# Interface edits in an antibody Fv designed against a bacterial carrier domain-containing protein

The starting design was an antibody Fv whose heavy chain (HC) and light chain (LC) loops sat against a mostly helical surface of the target, a bacterial carrier domain-containing protein.

Target sequence: MNKDEILSKLTGIFREELDNDEIVLTPETTAEDVEEWDSLSHIQLIVAVEKAFGIRFTSSEIRSWNDVGEMIDSITSK

Starting design: VH: QVQLVQSGAEVKKPGASVKVSCKASGYTFTDYDLNWMRQAPGQGLEWMGWINTSTGLTKYADKFQGRVTFTLDTSISTAYMELSRLRSDDTAVYYCAREDDGYGAFDYWGQGTLVTVSS VL: DVVMTQSPLSLPVTLGQPASISCRSSQSLLDFYGNTVLHWYLQKPGQSPQLLIYKVSNRFSGVPDRFSGSGSGTDFTLKISRVEAEDVGVYYCMQTLQFPDTFGQGTKLEIK

Structure prediction before any mutation:
């Protein structure tokens, strides 16, 4: 799955989990850019991403991400 | 049996660089992240940074940003830490440690590598 | 950065007596998963650090049950119920809530 396909799939997951069909993700998107992305929804988003891609992230991986692009890089390494 | 074996002691002059290796055995190298710490003589432990062995992503402590680089050679299950523009206060024992995500802690440590920086 | 403060920094103990080491963090160490990410290490003389306790109170494999950890929020304690000669060394607490990971200053345990 290439990075554009992953970004598209992530956008769908974010829209579903955060109940906001207007969300547009870019590799530069941060949690500050998405109002509904807070400490509670963060856990929900991570679980949904792991399930949708059939992967697991480490706690340090999750803590390391500055933006969606770094999350995508973690997904492609799996 | 999990083991991290580091390269031998080094003596460097100020301004030089050092590259310390950390060879893993007894487990799948890319399943566990690595952290680097150092300990100056008679002092406590200081975290230098982290590397994801799957992705190569790194985070460095601010004081080392711009001077330290972590790299991997996954074909030989080995991580490297390179510290440049060495100063006398970089004299320390340098450690690599494996991070277990389930524990959230560093469960296995290398034996340490003494780096001495003197004129 | 999360500051970790240990006390005492020097702990002389009579063999067979209990010992207690305090670690205080500058902020709560509770993560989003409900784990408190505070860990304890022992560095015996001339050796690398070794993991004793992870996530406040869980003993790592092979650690004797005379070691126990407790605490919550910002205040944590490592206890040794009966100190043995092999327990000599420097004890460190460490947090892994956020980068940079940070250690306490260390507590040197000695037999008096």
């Amino acid at each position: 799955m290439n990075k554009d396909e992953i970004l598209s799939k992530l956008t769908g997951i974010f829209r579903e989990e955060l109940d906001n069909d207007e969300i547009v993700l870019t590799p530069e998107t941060t949690a500050e850019d998405v109002e509904e992305w807070d400490s509670l929804s963060h856990i929900q988003l991570i679980v949904a991403v792991e399930k949708a891609f059939g992967i697991r992230f480490t706690s340090s991986e999750i803590r390391s991400w500055n933006d969606v692009g770094e999350m995508i890089d973690s997904i492609t390494s799996k | 049996q999990v083991q991290l074996v580091q390269s031998g002691a080094e003596v460097k002059k100020p301004g030089a660089s050092v590259k310390v290796s950390c060879k893993a055995s007894g487990y799948t190298f890319t399943d566990y992240d690595l952290n680097w710490m150092r300990q100056a003589p008679g002092q406590g432990l200081e975290w230098m940074g982290w590397i994801n062995t799957s992705t190569g992503l790194t985070k460095y402590a601010d004081k080392f940003q711009g001077r330290v680089t972590f790299t991997l050679d996954t074909s030989i299950s080995t991580a490297y830490m390179e510290l440049s523009r060495l100063r006398s206060d970089d004299t320390a024992v340098y450690y690599c440690a494996r991070e277990d995500d389930g524990y959230g802690a560093f469960d296995y440590w290398g034996q340490g590598t003494l780096v001495t920086v003197s004129s | 950065d999360v500051v970790m403060t240990q006390s005492p920094l020097s702990l002389p103990v009579t063999l067979g007596q209990p010992a207690s080491i305090s670690c205080r963090s500058s902020q709560s160490l509770l993560d989003f998963y409900g784990n408190t990410v505070l860990h304890w290490y022992l560095q015996k003389p001339g050796q690398s650090p070794q993991l004793l306790i992870y996530k406040v109170s869980n003993r790592f494999s092979g650690v004797p049950d005379r070691f126990s950890g407790s605490g919550s929020g910002t205040d944590f304690t490592l206890k040794i119920s009966r100190v043995e000669a092999e327990d000599v060394g420097v004890y460190y607490c460490m947090q892994t809530l956020q980068f940079p990971d940070t250690f306490g200053q260390g507590t040197k345990l000695e037999i008096k």

All structures and binding changes were computed, and none was measured experimentally. Numbering is sequential along each chain, and residues without an HC or LC label belong to the target.

The Fv was centred on the helical stretch from Ser59 to Ser64. HC Trp50 lay against Ser60, Glu61 and Ser64, and LC Phe99 against Ser60, Arg63 and Ser64. Arg63 formed a salt bridge with LC Asp101 and a hydrogen bond with the backbone of LC Thr96, while HC Glu99 hydrogen-bonded to Ser60. To one side, LC Phe32 covered Ser39, His42 and Ile43.

## HC W50S/N52K and LC Q98R

HC W50S/N52K with LC Q98R reduced predicted binding relative to the starting design. HC Trp50 had supplied central packing, HC Asn52 had hydrogen-bonded to Glu61, and LC Gln98 had only grazed Arg63. The mutant could not be placed reliably on the target. Losing the broad indole ring was a plausible cause, but the three edits were not separated.

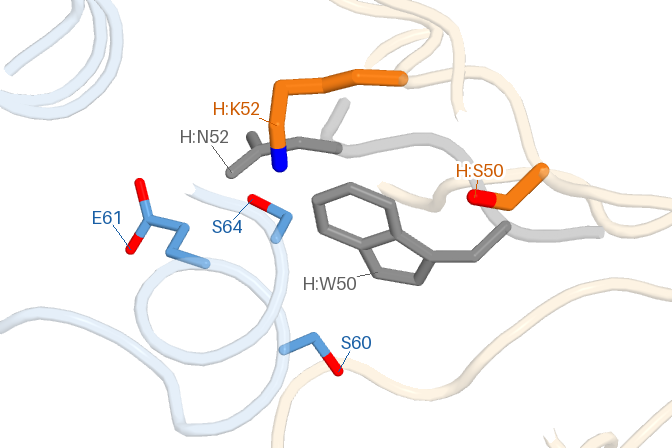
HC W50S/N52K is shown with old side chains in gray, new ones in orange, and target Ser60, Glu61 and Ser64 in blue. Throughout, dashed lines are the polar contacts of just the one model drawn; some don't hold up in repeat predictions, and the text doesn't count them.

## LC Y33I

The predicted effect of LC Y33I was negative. The tyrosine had made only marginal contact with Ile43, Ile46 and Ile62, yet with isoleucine the binding mode became uncertain. Although this patch is hydrophobic, a short, branched side chain may have lacked the reach of an aromatic ring.

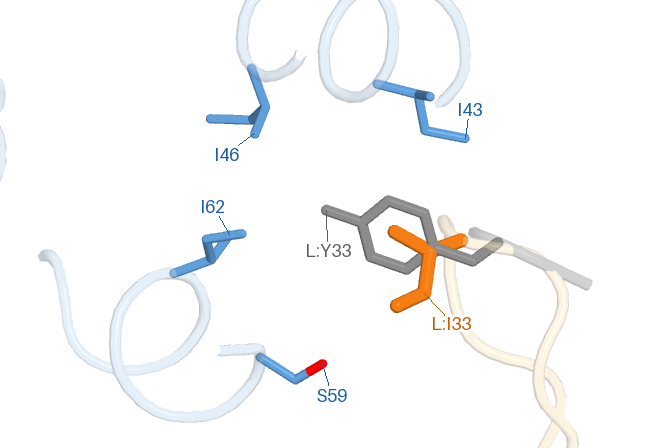
LC Y33I is overlaid on the earlier design's pose beside target Ile43, Ile46, Ser59 and Ile62.

## LC F99Q

LC F99Q gave a poorer predicted binder. The phenylalanine had rested against Ser60, Arg63 and Ser64, and no dependable arrangement emerged without it. Flexible, polar glutamine probably could not replace the flat packing surface, even against polar target residues.

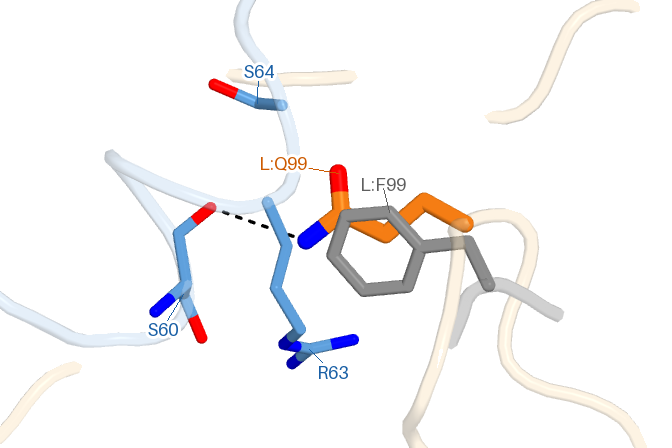
LC F99Q is shown with target Ser60, Arg63 and Ser64.

## LC F32S

LC F32S improved predicted binding, and this mutant became the running best. Serine kept the contact with Ser39 but gave up His42 and Ile43. Elsewhere, LC Tyr33 settled against Ile43 and HC Thr55 against Lys78, while HC Lys59 lost a hydrogen bond to Asn66. Removing one ring may have let its neighbour sit closer to the helix.

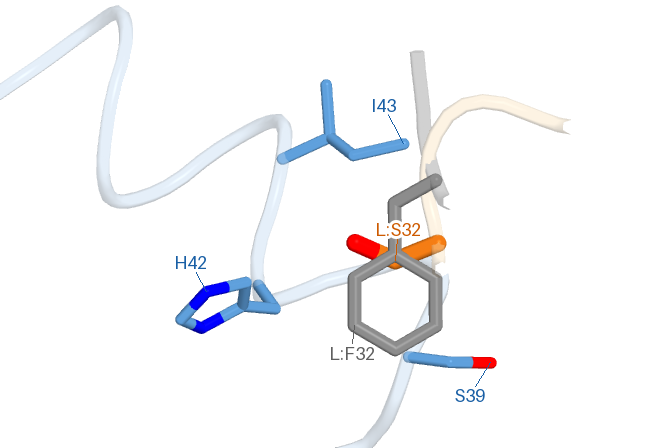
LC F32S is shown with target Ser39, His42 and Ile43.

## HC N52Y

With HC N52Y, predicted binding was greatly reduced. In the running best, HC Asn52 only brushed Thr58 and Glu61, and the tyrosine mutant had no well-defined placement. With so little contact to lose, the likelier problem was insufficient room for a large ring.

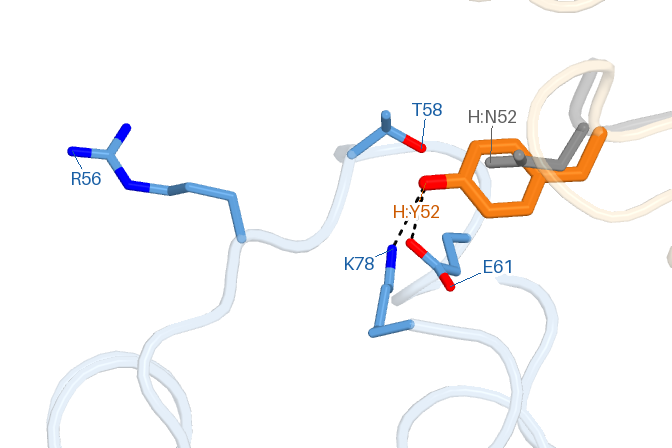
HC N52Y is shown with target Arg56, Thr58, Glu61 and Lys78.

## LC S32Y/Y33R/F99L

The LC S32Y/Y33R/F99L mutant was a much poorer predicted binder. The replaced residues had contacted Ser39, Ile43 and the central helix, respectively, and the new complex was too uncertain to interpret. Restored bulk at LC 32, a charge beside Ile43 and loss of the LC Phe99 ring could each have contributed.

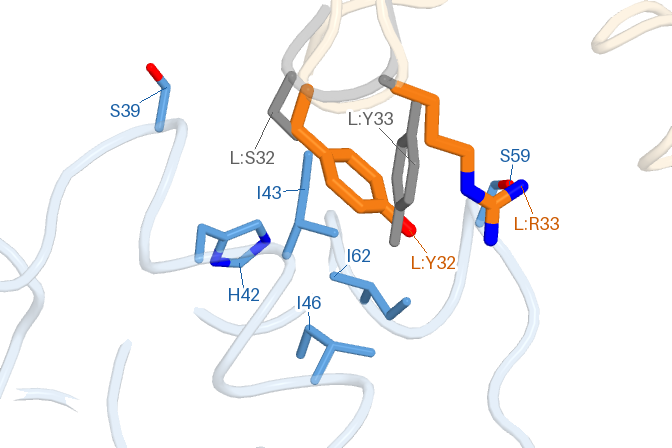
LC S32Y/Y33R is overlaid on the earlier design's pose beside target Ser39, His42, Ile43, Ile46, Ser59 and Ile62.

## HC D33E

HC D33E had a positive predicted effect and was carried forward. Aspartate had hydrogen-bonded to Thr58; glutamate, one methylene longer, kept that bond and also packed against the threonine. The closer fit apparently outweighed the nearby like charge of Glu61 and two losses, the HC Thr55 contact with Lys78 and a salt bridge between HC Lys59 and Glu70.

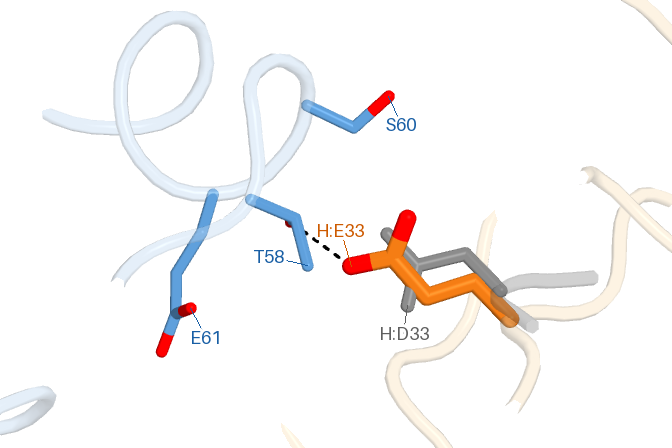
HC D33E is shown with target Thr58, Ser60 and Glu61.

## LC S32F/Y33W/Q98E

LC S32F/Y33W/Q98E sharply reduced predicted binding. In the running best, both LC Ser32 and LC Tyr33 now touched Ile43. LC Phe32 retained that contact, LC Trp33 lay on Ile46 and Ile62 instead, and the backbone of LC Glu98 hydrogen-bonded to Arg63. HC Thr55 and HC Leu57 changed partners, and HC Asp101 lost its bond to the Ser59 backbone. These distant changes suggested an unfavorable shift of the whole Fv, attributable to no single edit.

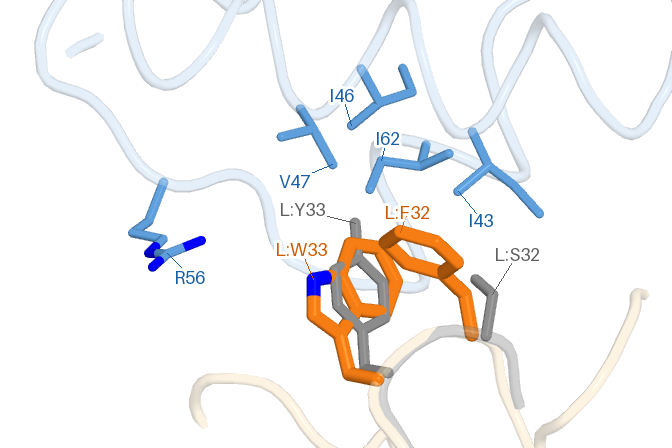
LC S32F/Y33W is shown with the old binder overlaid on the new pose, near target Ile43, Ile46, Val47, Arg56 and Ile62.

## HC N52R

The predicted effect of HC N52R was strongly negative. Asparagine had lightly touched Thr58 and Glu61, and although arginine could in principle pair with Glu61, no reliable complex was obtained. As with tyrosine, size appeared to be the obstacle.

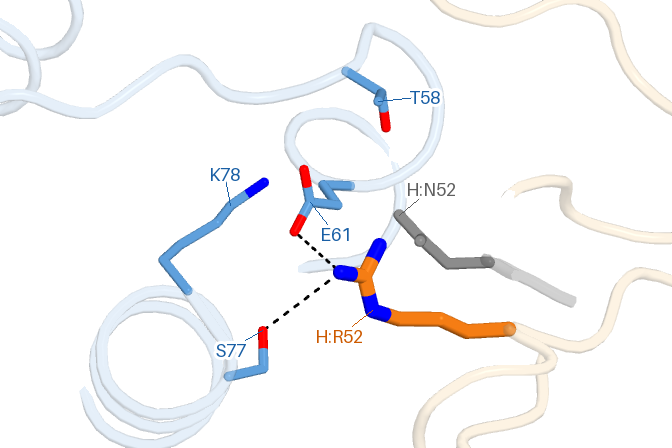
HC N52R is shown with target Thr58, Glu61, Ser77 and Lys78.

## HC E99K

HC E99K produced a far poorer predicted binder. Lysine preserved the hydrogen bond to Ser60, and new bonds joined HC Glu33 to Ser60 and HC Asn52 to Glu61. However, the edit put a positive charge close to Arg63, and this repulsion probably outweighed the added bonds.

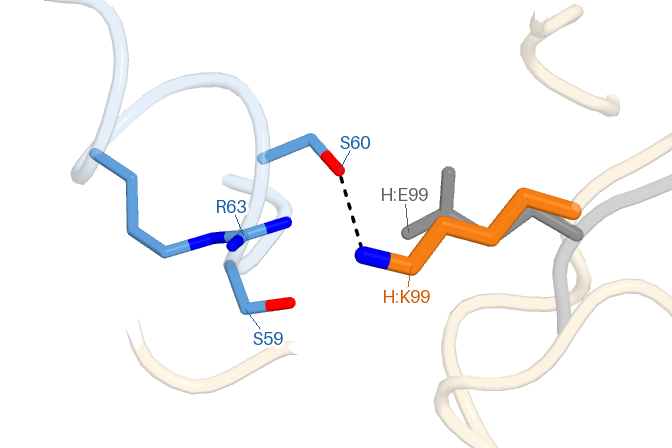
HC E99K is shown with target Ser59, Ser60 and Arg63.

## HC E99D and LC S32N/D101H

Combining HC E99D with LC S32N/D101H greatly reduced predicted binding. The original residues had engaged Ser60, Ile43 and Arg63, respectively, and the mutant's position on the target was unresolved. Histidine, being mostly neutral, would poorly replace the LC Asp101 salt bridge, although that edit was not tested alone.

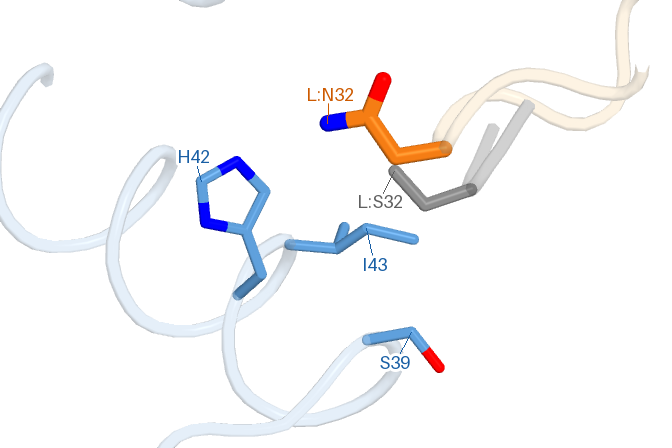
LC S32N is overlaid on the earlier design's pose beside target Ser39, His42 and Ile43.

## LC S32A

LC S32A reduced predicted binding. Alanine touched Ile43 just as serine had, so the contacts did not explain the difference. A polar group may simply have suited this site better.

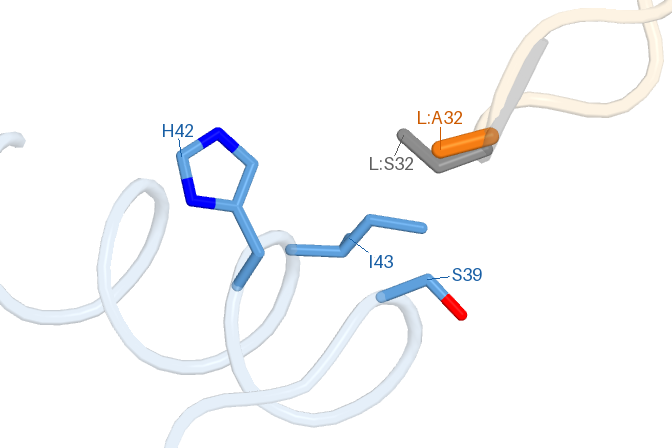
LC S32A is shown with target Ser39, His42 and Ile43.

## HC G104L and LC S32D/Y33W

HC G104L with LC S32D/Y33W gave a better predicted binder, which became the running best. Both LC positions kept their contact with Ile43. LC Asp32 added packing and a hydrogen bond to Ser39, and the larger ring of LC Trp33 extended to Ile46. HC Leu104 grazed Ser59, where glycine had made no stable contact. HC Lys59 regained its salt bridge with Glu70, while HC Asp101 lost a hydrogen bond to Ser59.

The LC pair plausibly matched a helix presenting a hydroxyl beside hydrophobic side chains, but individual contributions were not resolved. LC Trp33 had also appeared in a much poorer mutant, so any benefit probably depended on the accompanying edits.

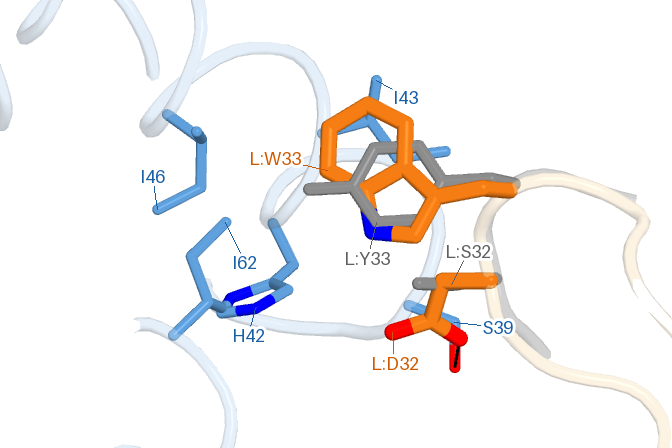
LC S32D/Y33W is shown with target Ser39, His42, Ile43, Ile46 and Ile62.

## HC E99D/G102D/Y103L

After HC E99D/G102D/Y103L, predicted binding was improved, and all three edits were retained. HC Asp99 kept the negative charge and the hydrogen bond to Ser60, and HC Asn52 regained its bond to Glu61. HC positions 102 and 103 made no persistent target contact before or after, so any effect of theirs was presumably indirect, perhaps through loop shape. The result also suggested that HC E99D alone did not account for the earlier loss with LC S32N/D101H.

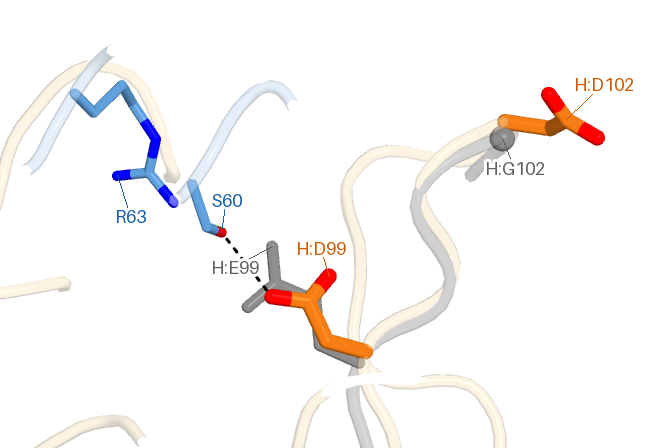
HC E99D/G102D is shown with target Ser60 and Arg63.

## HC T55R/L57I and LC T96L

HC T55R/L57I with LC T96L had a large negative predicted effect. Where threonine had touched Ser77, HC Arg55 spread across Asp73, Ser74 and Ser77 and bonded to the Asp73 backbone. HC Ile57 lost leucine's contact with Ser74. LC Leu96 kept the backbone bond to Arg63, but LC Asp32 lost its bond to Ser39. The added contacts may have come at the expense of fit elsewhere, though the responsible edit was not identified.

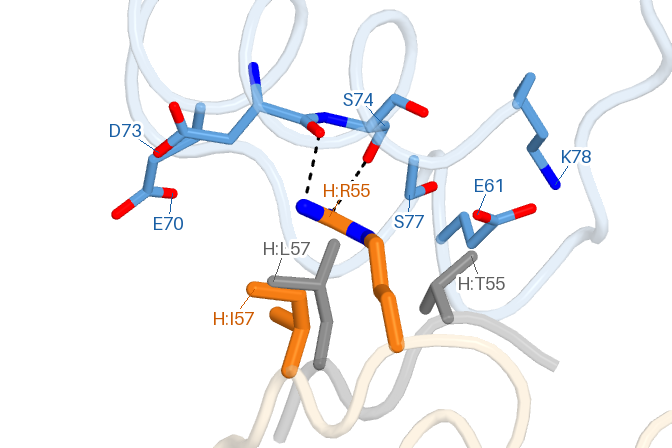
HC T55R/L57I is shown with target Glu61, Glu70, Asp73, Ser74, Ser77 and Lys78.

## HC D33E/E99D/G102D/Y103L/G104L and LC F32D/Y33W

The best design overall carried these seven edits. It was a far better predicted binder than the starting design, and its interface was modelled with confidence.

Final design: VH: QVQLVQSGAEVKKPGASVKVSCKASGYTFTDYELNWMRQAPGQGLEWMGWINTSTGLTKYADKFQGRVTFTLDTSISTAYMELSRLRSDDTAVYYCARDDDDLLAFDYWGQGTLVTVSS VL: DVVMTQSPLSLPVTLGQPASISCRSSQSLLDDWGNTVLHWYLQKPGQSPQLLIYKVSNRFSGVPDRFSGSGSGTDFTLKISRVEAEDVGVYYCMQTLQFPDTFGQGTKLEIK

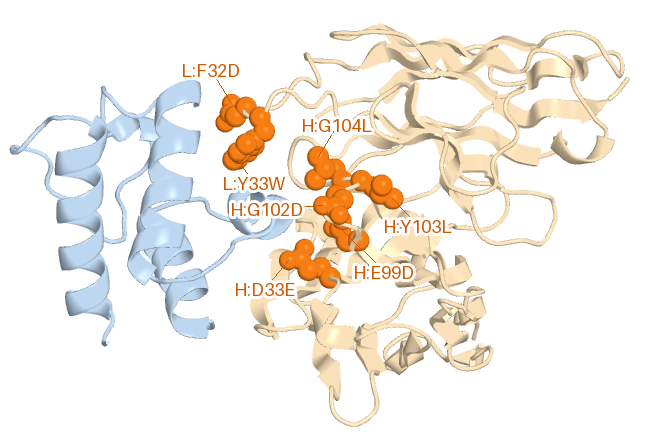
The final complex is shown with the target in pale blue, the binder in pale orange and side chains that differ from the start as orange spheres.

The predictions favored aromatic packing on the Ser59 to Ser64 helix by HC Trp50 and LC Phe99, surrounded by acidic side chains: LC Asp101 for Arg63, Asp or Glu at HC 99 for Ser60, and HC Glu33 and HC Asp101 for Thr58. On the neighbouring helix, they favored a small polar residue, Ser or Asp, at LC 32 near Ser39, with an aromatic ring at LC 33 against Ile43. HC Thr55, HC Leu57 and HC Lys59 held the other flank at Ser77, Ser74 and Glu70.

The predictions disfavored bulky replacements for HC Asn52, a positive charge near Arg63 and loss of the rings at LC 33 or LC 99. Extra contacts alone were a poor guide, since several mutants gained them while predicted binding fell.